Designing a minibinder for a polymerase beta nucleotidyltransferase domain-containing protein

The target is a bacterial polymerase beta nucleotidyltransferase domain-containing protein.

Target sequence: MRALKRETILEEVKRIVLSYLQDIDATVYLFGSWARGRERATSDIDVAVAYSVPLPKGTLSRIRMALEESNIPYRVEVVDLTHSDEVFRQKVKQEGIIWKG

Starting binder sequence: MKKKSKKKKKKKRLLRKAERYARQALSMVKGNEFDDAKEIKEFYKKMKNRYKIFKKKIKLSKKIKKLFDEIFKLLEKKLKKQ

A model of the two together, with the target as the first chain:
């Protein structure tokens, strides 16, 4: 039961995020407690997006809004990894689960 | 007691979602994250609809209503300039 609920939640987050990145050269990671399997009931779901070519205007904003429109009962934090500091970026790349390459 | 606690938690969650949605939308409007007037017009319609949906689900706080009012004011101003 709990494993099915977790998997169902993460698949829905993934589906929403990737729907805005079709045909876009971007890498998407799940990271943080949910990636490590250590999530608590209050844990945010952490998603990072990396890109070498600028995203179309408003892409990350639209993803964030779509996630809030959904029935997902957790806050989903969407991080612009490309504009994050290098130490954090390397940690996400090392520890994250790749959702899109 | 438990039934009341669950309803209170659901209310808080819905209010937080509405606030995050409004703040993200306001950021997009202030940052002018639109390509043309057609996108602005579509976004305006979307915001009106989402506001109606949130109001149907829960009584919005004064803070959240002010956020949506600002979104509408700024979008209407952009549409006038088009």
């Amino acid at each position: 039961m709990r494993a099915l609920k977790r998997e169902t939640i993460l698949e829905e987050v993934k589906r929403i995020v990737l729907s805005y990145l079709q045909d876009i050269d971007a890498t998407v990671y799940l990271f943080g407690s949910w990636a490590r399997g250590r999530e608590r009931a209050t844990s945010d779901i952490d998603v990072a997006v990396a890109y070498s070519v600028p995203l179309p205007k408003g892409t990350l904003s639209r993803i964030r809004m779509a996630l809030e429109e959904s029935n997902i009962p957790y806050r989903v934090e969407v991080v612009d990894l490309t504009h994050s500091d290098e130490v954090f970026r390397q940690k996400v790349k090392q520890e994250g689960i790749i959702w899109k390459g | 007691m438990k039934k009341k606690s669950k309803k209170k938690k659901k209310k808080k969650r819905l209010l937080r979602k509405a606030e995050r949605y409004a703040r993200q939308a306001l950021s997009m409007v202030k940052g002018n994250e639109f390509d043309d007037a057609k996108e602005i017009k579509e976004f305006y319609k979307k915001m009106k609809n989402r506001y109606k949906i949130f109001k149907k689900k829960i009584k919005l706080s004064k803070k959240i209503k002010k956020l949506f009012d600002e979104i509408f004011k700024l979008l209407e101003k952009k549409l006038k300039k088009q």

All structures and outcomes here are computed, and none has been measured in an experiment.

Step 1. Q: How does the starting binder fare with K17→R, A25→K, E33→A and D35→P together? A: Predicted binding is far weaker, and the variant cannot be placed reliably. Originally, K17 in the binder's first helix hydrogen-bonds to the target backbone at E68, S70 and I72, while A25 sits against target M65. In the binder's loop, E33 hydrogen-bonds to target S61 and D35 grazes target K57. Lysine may crowd the space at position 25, but no substitution can be singled out.

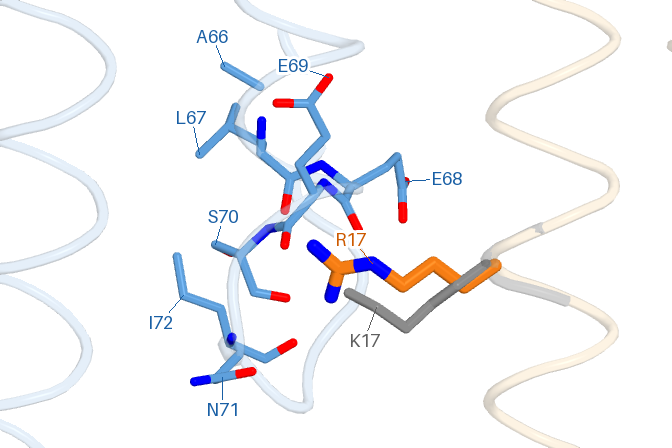
K17→R is overlaid on the earlier pose near target E68, S70 and I72, with the old side chain gray, the new one orange and target residues blue. The close-ups each come from a single predicted structure, whose polar contacts are dashed; some don't hold up in repeat predictions, and the text doesn't count them.

Step 2. Q: What does E33→Q do alone? A: It causes a large predicted loss. The binder's glutamate rests against target G58 and hydrogen-bonds to S61; with glutamine, the binding position becomes uncertain. The two are similar in shape, so the charge may matter in this setting.

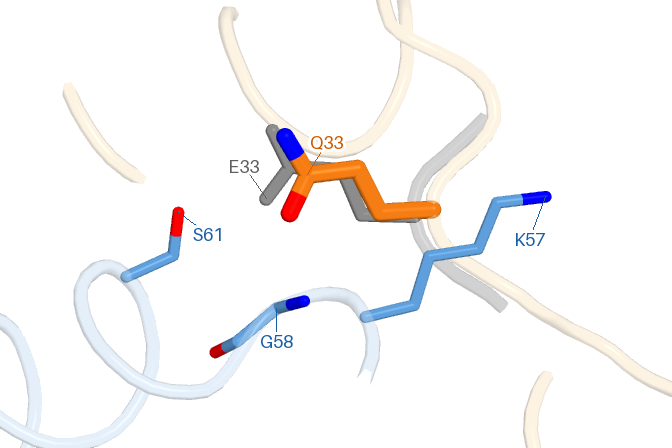
E33→Q is overlaid on the earlier pose beside target K57, G58 and S61.

Step 3. Q: What about F43→L, in the binder's second helix? A: This is a much poorer predicted binder, with no dependable pose. F43 lies against target M65, and leucine, though also hydrophobic, may not replace the broad face that an aromatic ring offers methionine.

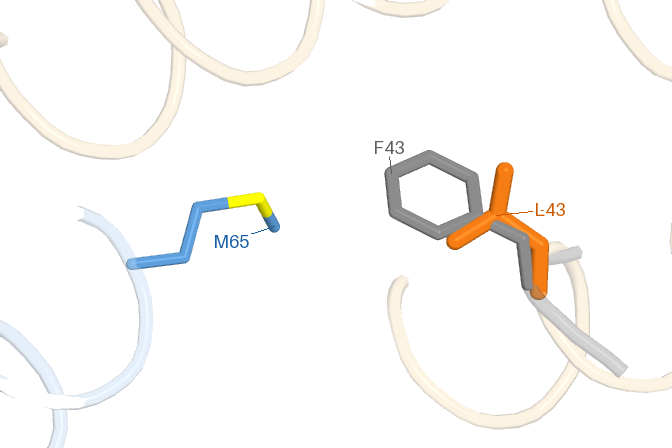
F43→L is superimposed on the earlier pose next to target M65.

Step 4. Q: How does E33→T compare with the baseline, still the starting design? A: Predicted affinity is far lower, and the placement is unresolved. Threonine can form hydrogen bonds, but it is neutral and perhaps too short to reach target S61 as the binder's glutamate does.

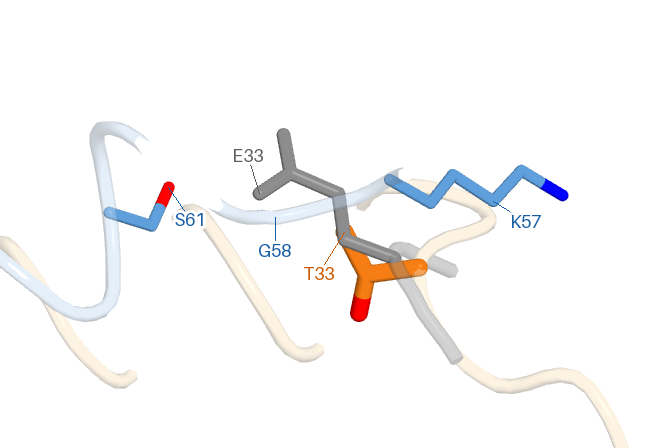
E33→T is laid onto the earlier pose near target K57, G58 and S61.

Step 5. Q: What follows from M28→T in the first helix? A: Predicted binding is much weaker. The binder's methionine lies along target S61 and R62, whereas the threonine variant has no trustworthy pose. A short, branched side chain probably covers less of that surface and suits a helix less well.

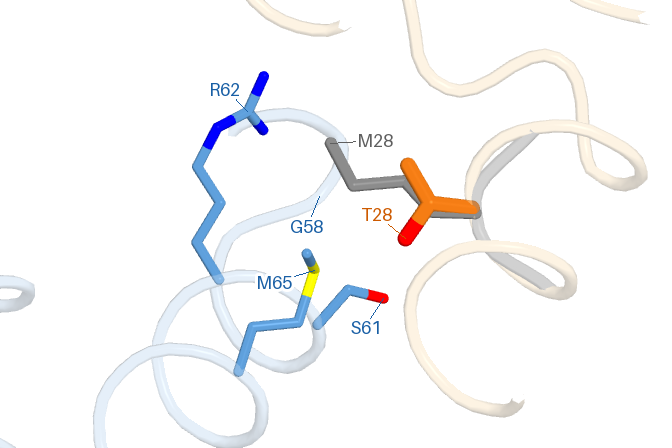
M28→T is overlaid on the earlier pose among target G58, S61, R62 and M65.

Step 6. Q: What is the joint effect of R13→Y, R20→H, Y21→F and E33→D? A: It is a predicted loss, and the pose is doubtful. In the baseline, binder R13 touches target P73, R20 forms a salt bridge with target E68, and Y21 hydrogen-bonds to target E69. Histidine is mostly uncharged, phenylalanine lacks the hydroxyl, and aspartate shortens the reach toward target S61. Any of these could contribute.

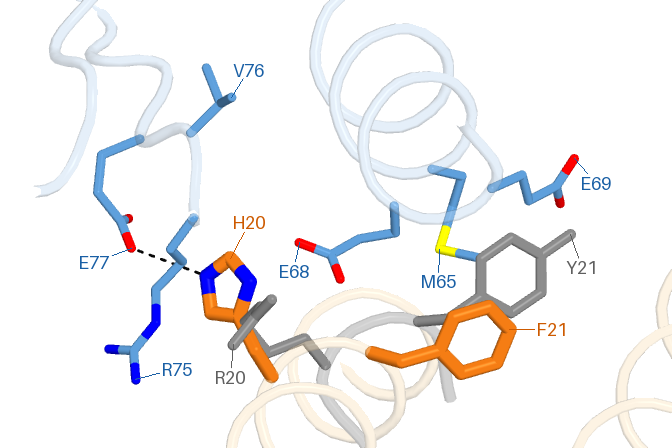
R20→H and Y21→F are shown with target M65, E68, E69 and R75.

Step 7. Q: What happens with E39→Y in the second helix? A: Predicted affinity falls sharply, and no convincing pose emerges. The binder's E39 forms a salt bridge with target R62, which a bulky, neutral tyrosine cannot reproduce.

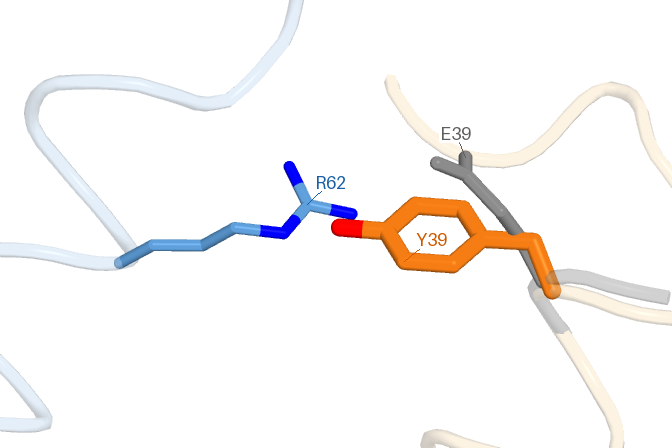
E39→Y is superimposed on the earlier pose beside target R62.

Step 8. Q: And with E39→D? A: The result is a far better predicted binder, and it becomes the baseline. Aspartate keeps the salt bridge to target R62, while binder E33 loses touch with target G58 and binder M47 with target M65. The shorter, less flexible acid may hold the charge pair more favorably, though the contacts alone do not explain so large a gain.

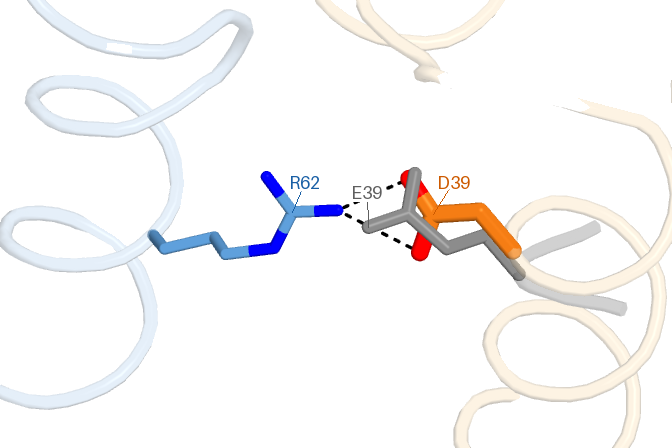
E39→D is shown with target R62.

Step 9. Q: How does E33→Q fare with D39 in place? A: Predicted binding is far weaker. The baseline's E33 still hydrogen-bonds to target S61, and the neutral amide again leaves the binder without a reliable position.

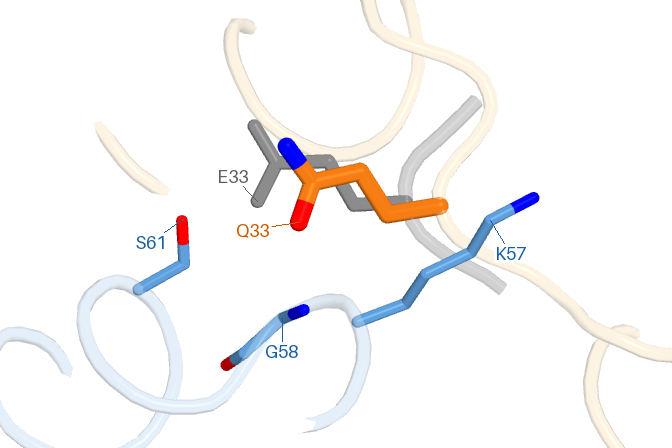
E33→Q is overlaid on the earlier pose near target K57, G58 and S61.

Step 10. Q: What does R13→M do in the first helix? A: It brings a predicted gain and joins D39 in the baseline. Both side chains lie against target P73, but methionine plausibly suits that nonpolar ring better because it brings no charge. Binder K17 loses its close packing with target E68, though their salt bridge remains.

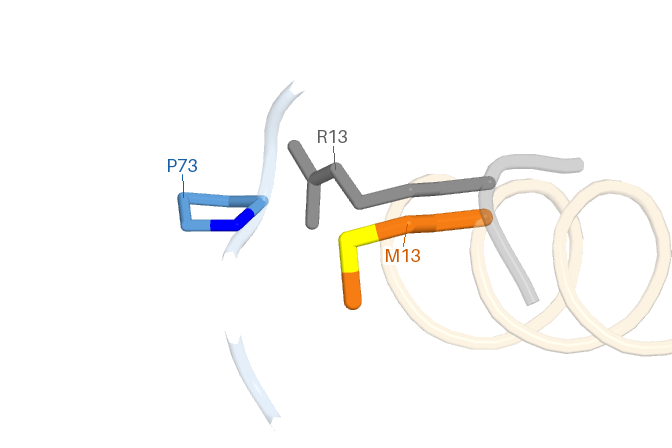
R13→M is shown against target P73.

Step 11. Q: What is the effect of E33→Q alongside both M13 and D39? A: Predicted affinity is much lower. The baseline retains the hydrogen bond from E33 to target S61, while the variant's pose is uncertain. Neither carried substitution makes up for the change.

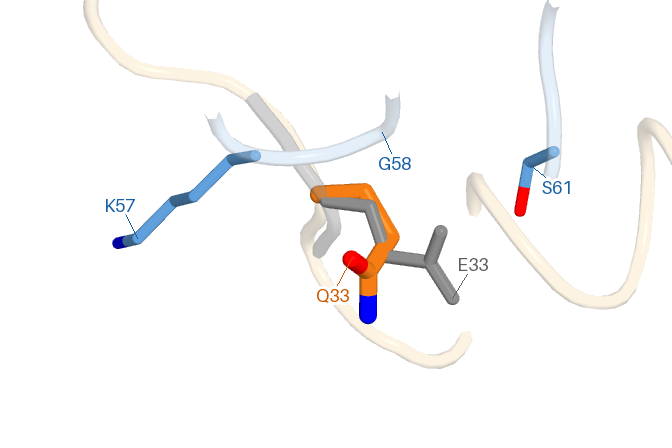
E33→Q is laid onto the earlier pose by target K57, G58 and S61.

Step 12. Q: What comes of combining K17→S, D39→K, F43→M and K46→F? A: This is a far poorer predicted binder that cannot be placed with confidence. The changes remove the charges that pair with target E68, R62 and E69, as well as the ring against target M65. Lysine at binder position 39 could also repel target R62, but the individual effects cannot be separated.

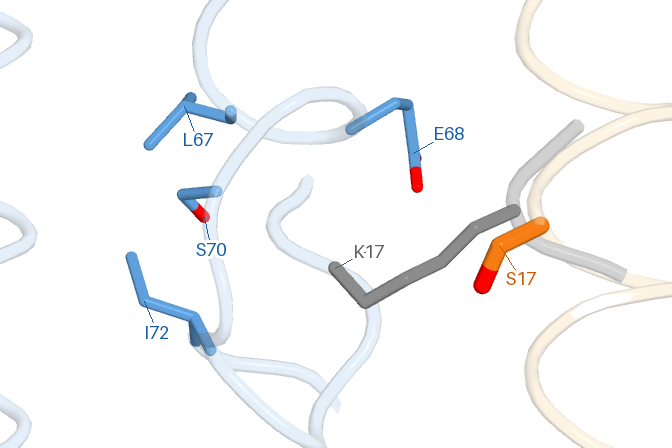
K17→S is overlaid on the earlier pose near target L67, E68, S70 and I72.

Step 13. Q: How about E33→K, F34→Y, D39→T and F43→E? A: The predicted loss is large, and the binder adopts a different pose. Its T39 and E43 now lie against target R40, with E43 hydrogen-bonding to the backbone of target A41, while K33 and Y34 find no steady partner. Losing both the acid facing target R62 and the ring facing target M65 may disfavor the original site.

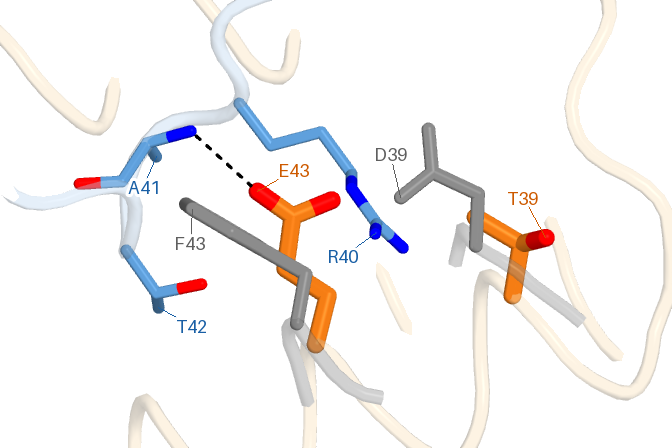
F43→E and D39→T appear near target R40, A41 and T42, with the old binder laid onto the new pose.

Step 14. Q: What do Y21→R, F34→N, D39→E and F43→M do together? A: They make predicted binding much weaker and leave the pose in doubt. Binder Y21 and F43 both touch target M65 in the baseline, so that methionine loses its aromatic partners. The set also reverses step 8 and alters F34, which only brushes the target, so the cause remains open.

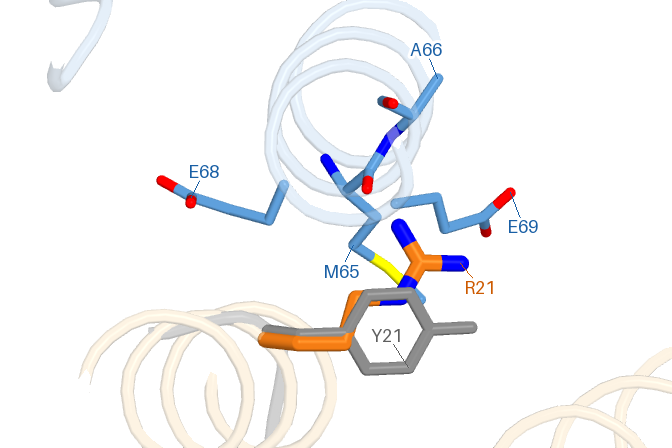
Y21→R is superimposed on the earlier pose beside target M65, E68 and E69.

Step 15. Q: How does K17→R fare by itself? A: Predicted affinity is lower. Arginine keeps the salt bridge to target E68 and the hydrogen bonds to the backbone of L67, S70 and I72, and adds one to the E68 backbone. Binder E33 also regains contact with target G58. These contacts do not explain the loss, though lysine's compact tip may fit this backbone cluster better.

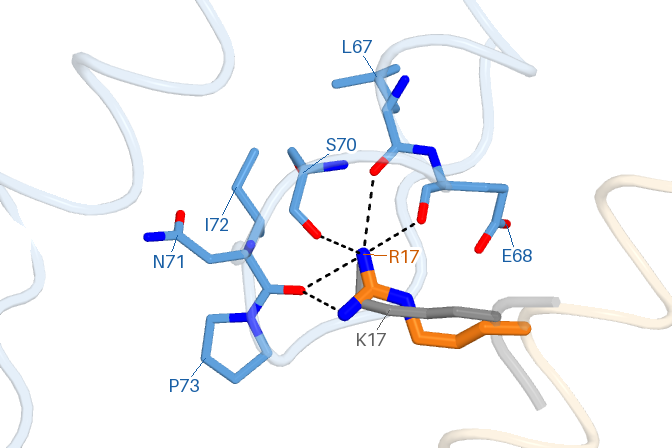
K17→R is shown with target L67, E68, S70 and I72.

Step 16. Q: What happens with R20→L? A: A large predicted loss follows, with no reliable pose. The binder's R20 forms a salt bridge with target E68 but also lies close to the positive target R75. Leucine removes both attraction and repulsion, and the outcome suggests that the salt bridge and long side chain are worth more than the repulsion costs.

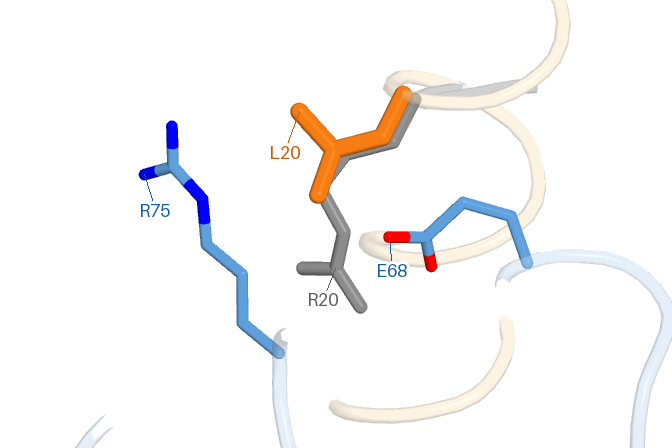
R20→L is overlaid on the earlier pose near target E68 and R75.

Step 17. Q: What does I53→R do in the second helix? A: It gives a poorer predicted binder. Isoleucine has no steady target contact, and arginine only skims target E69, while binder Y21 loses its hydrogen bond to that glutamate. The added charge seems to gain little without forming a salt bridge.

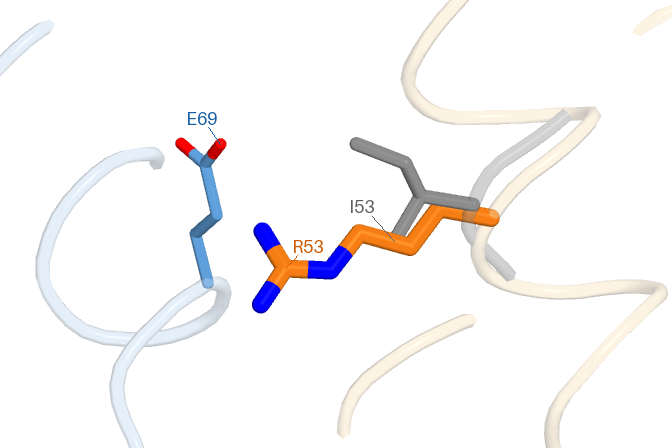
I53→R is shown beside target E69.

Step 18. Q: And R50→Y, a turn earlier in that helix? A: Predicted binding is far weaker. Tyrosine lies against target E69 as arginine does, and binder K17 regains close packing with target E68, but binder Q24 loses its hydrogen bond and packing with target S61. The ring may shift the binder enough to loosen that distant contact.

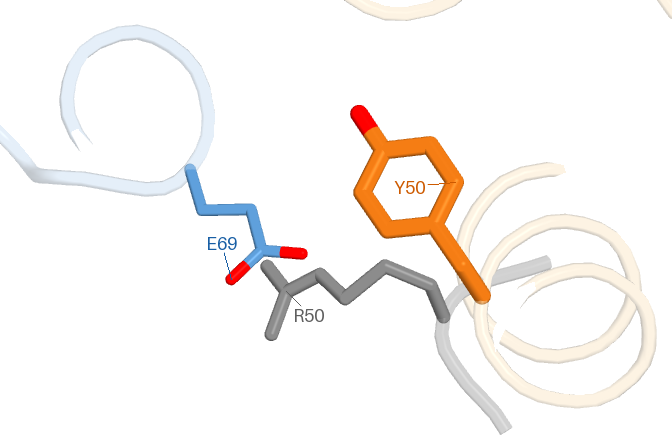
R50→Y is shown next to target E69.

Step 19. Q: What results from Q24→E, E33→Q, R50→A and I53→K together? A: Predicted affinity is higher, and all four are carried forward. Binder E24 keeps glutamine's contacts with target S61, R64 and M65 and adds a salt bridge to R64. Binder K53 forms a salt bridge with target E69, which A50 now scarcely meets, and binder M28 reaches target G58. Meanwhile, Q33 no longer hydrogen-bonds to target S61, K17 loses its salt bridge to target E68, and Y21 its hydrogen bond to target E69. The new charge pairs may explain the gain and why Q33 is tolerated here, but neither is tested alone.

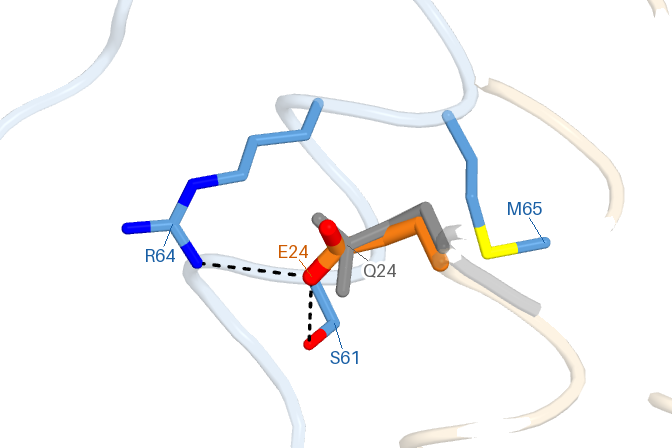
Q24→E is shown with target S61, R64 and M65.

The best design overall comes from step 19 and carries R13→M, Q24→E, E33→Q, E39→D, R50→A and I53→K. It is a far better predicted binder than the start, with a confidently modelled interface.

Final binder sequence: MKKKSKKKKKKKMLLRKAERYAREALSMVKGNQFDDAKDIKEFYKKMKNAYKKFKKKIKLSKKIKKLFDEIFKLLEKKLKKQ

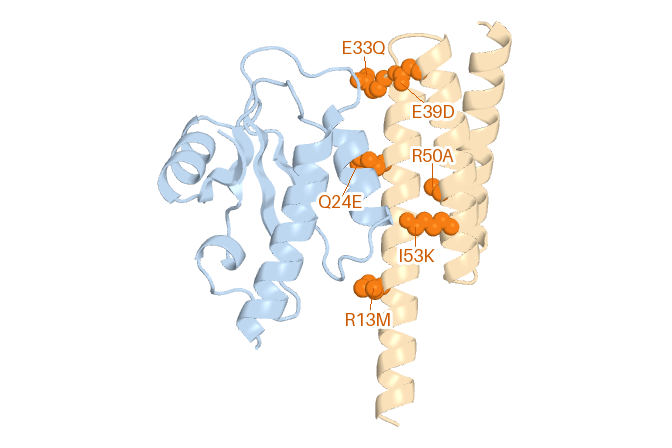
The whole final complex is shown with the target pale blue, the binder pale orange and the side chains that differ from the start as orange spheres.

The predictions favor a nonpolar center surrounded by matched charges. Binder Y21, A25 and F43 cover target M65, M28 lies along target G58, S61 and R62, and methionine at binder position 13 suits target P73. Acids face the target's arginines: aspartate at 39, much preferred to glutamate, pairs with R62, and glutamate at 24 pairs with R64. Bases face its glutamates, with binder R20 at target E68 and binder K46 and K53 at target E69. Binder K17 hydrogen-bonds to the target backbone at L67, S70 and I72, and the binder's K57 to target N71. The support for E24 and K53 comes only from a combined change.

On the binder, the predictions argue against leucine at 20 or 43, threonine at 28, tyrosine at 39 or 50, and arginine at 17 or 53. They also disfavor replacing E33 on its own, since glutamine there is tolerated only alongside E24, A50 and K53.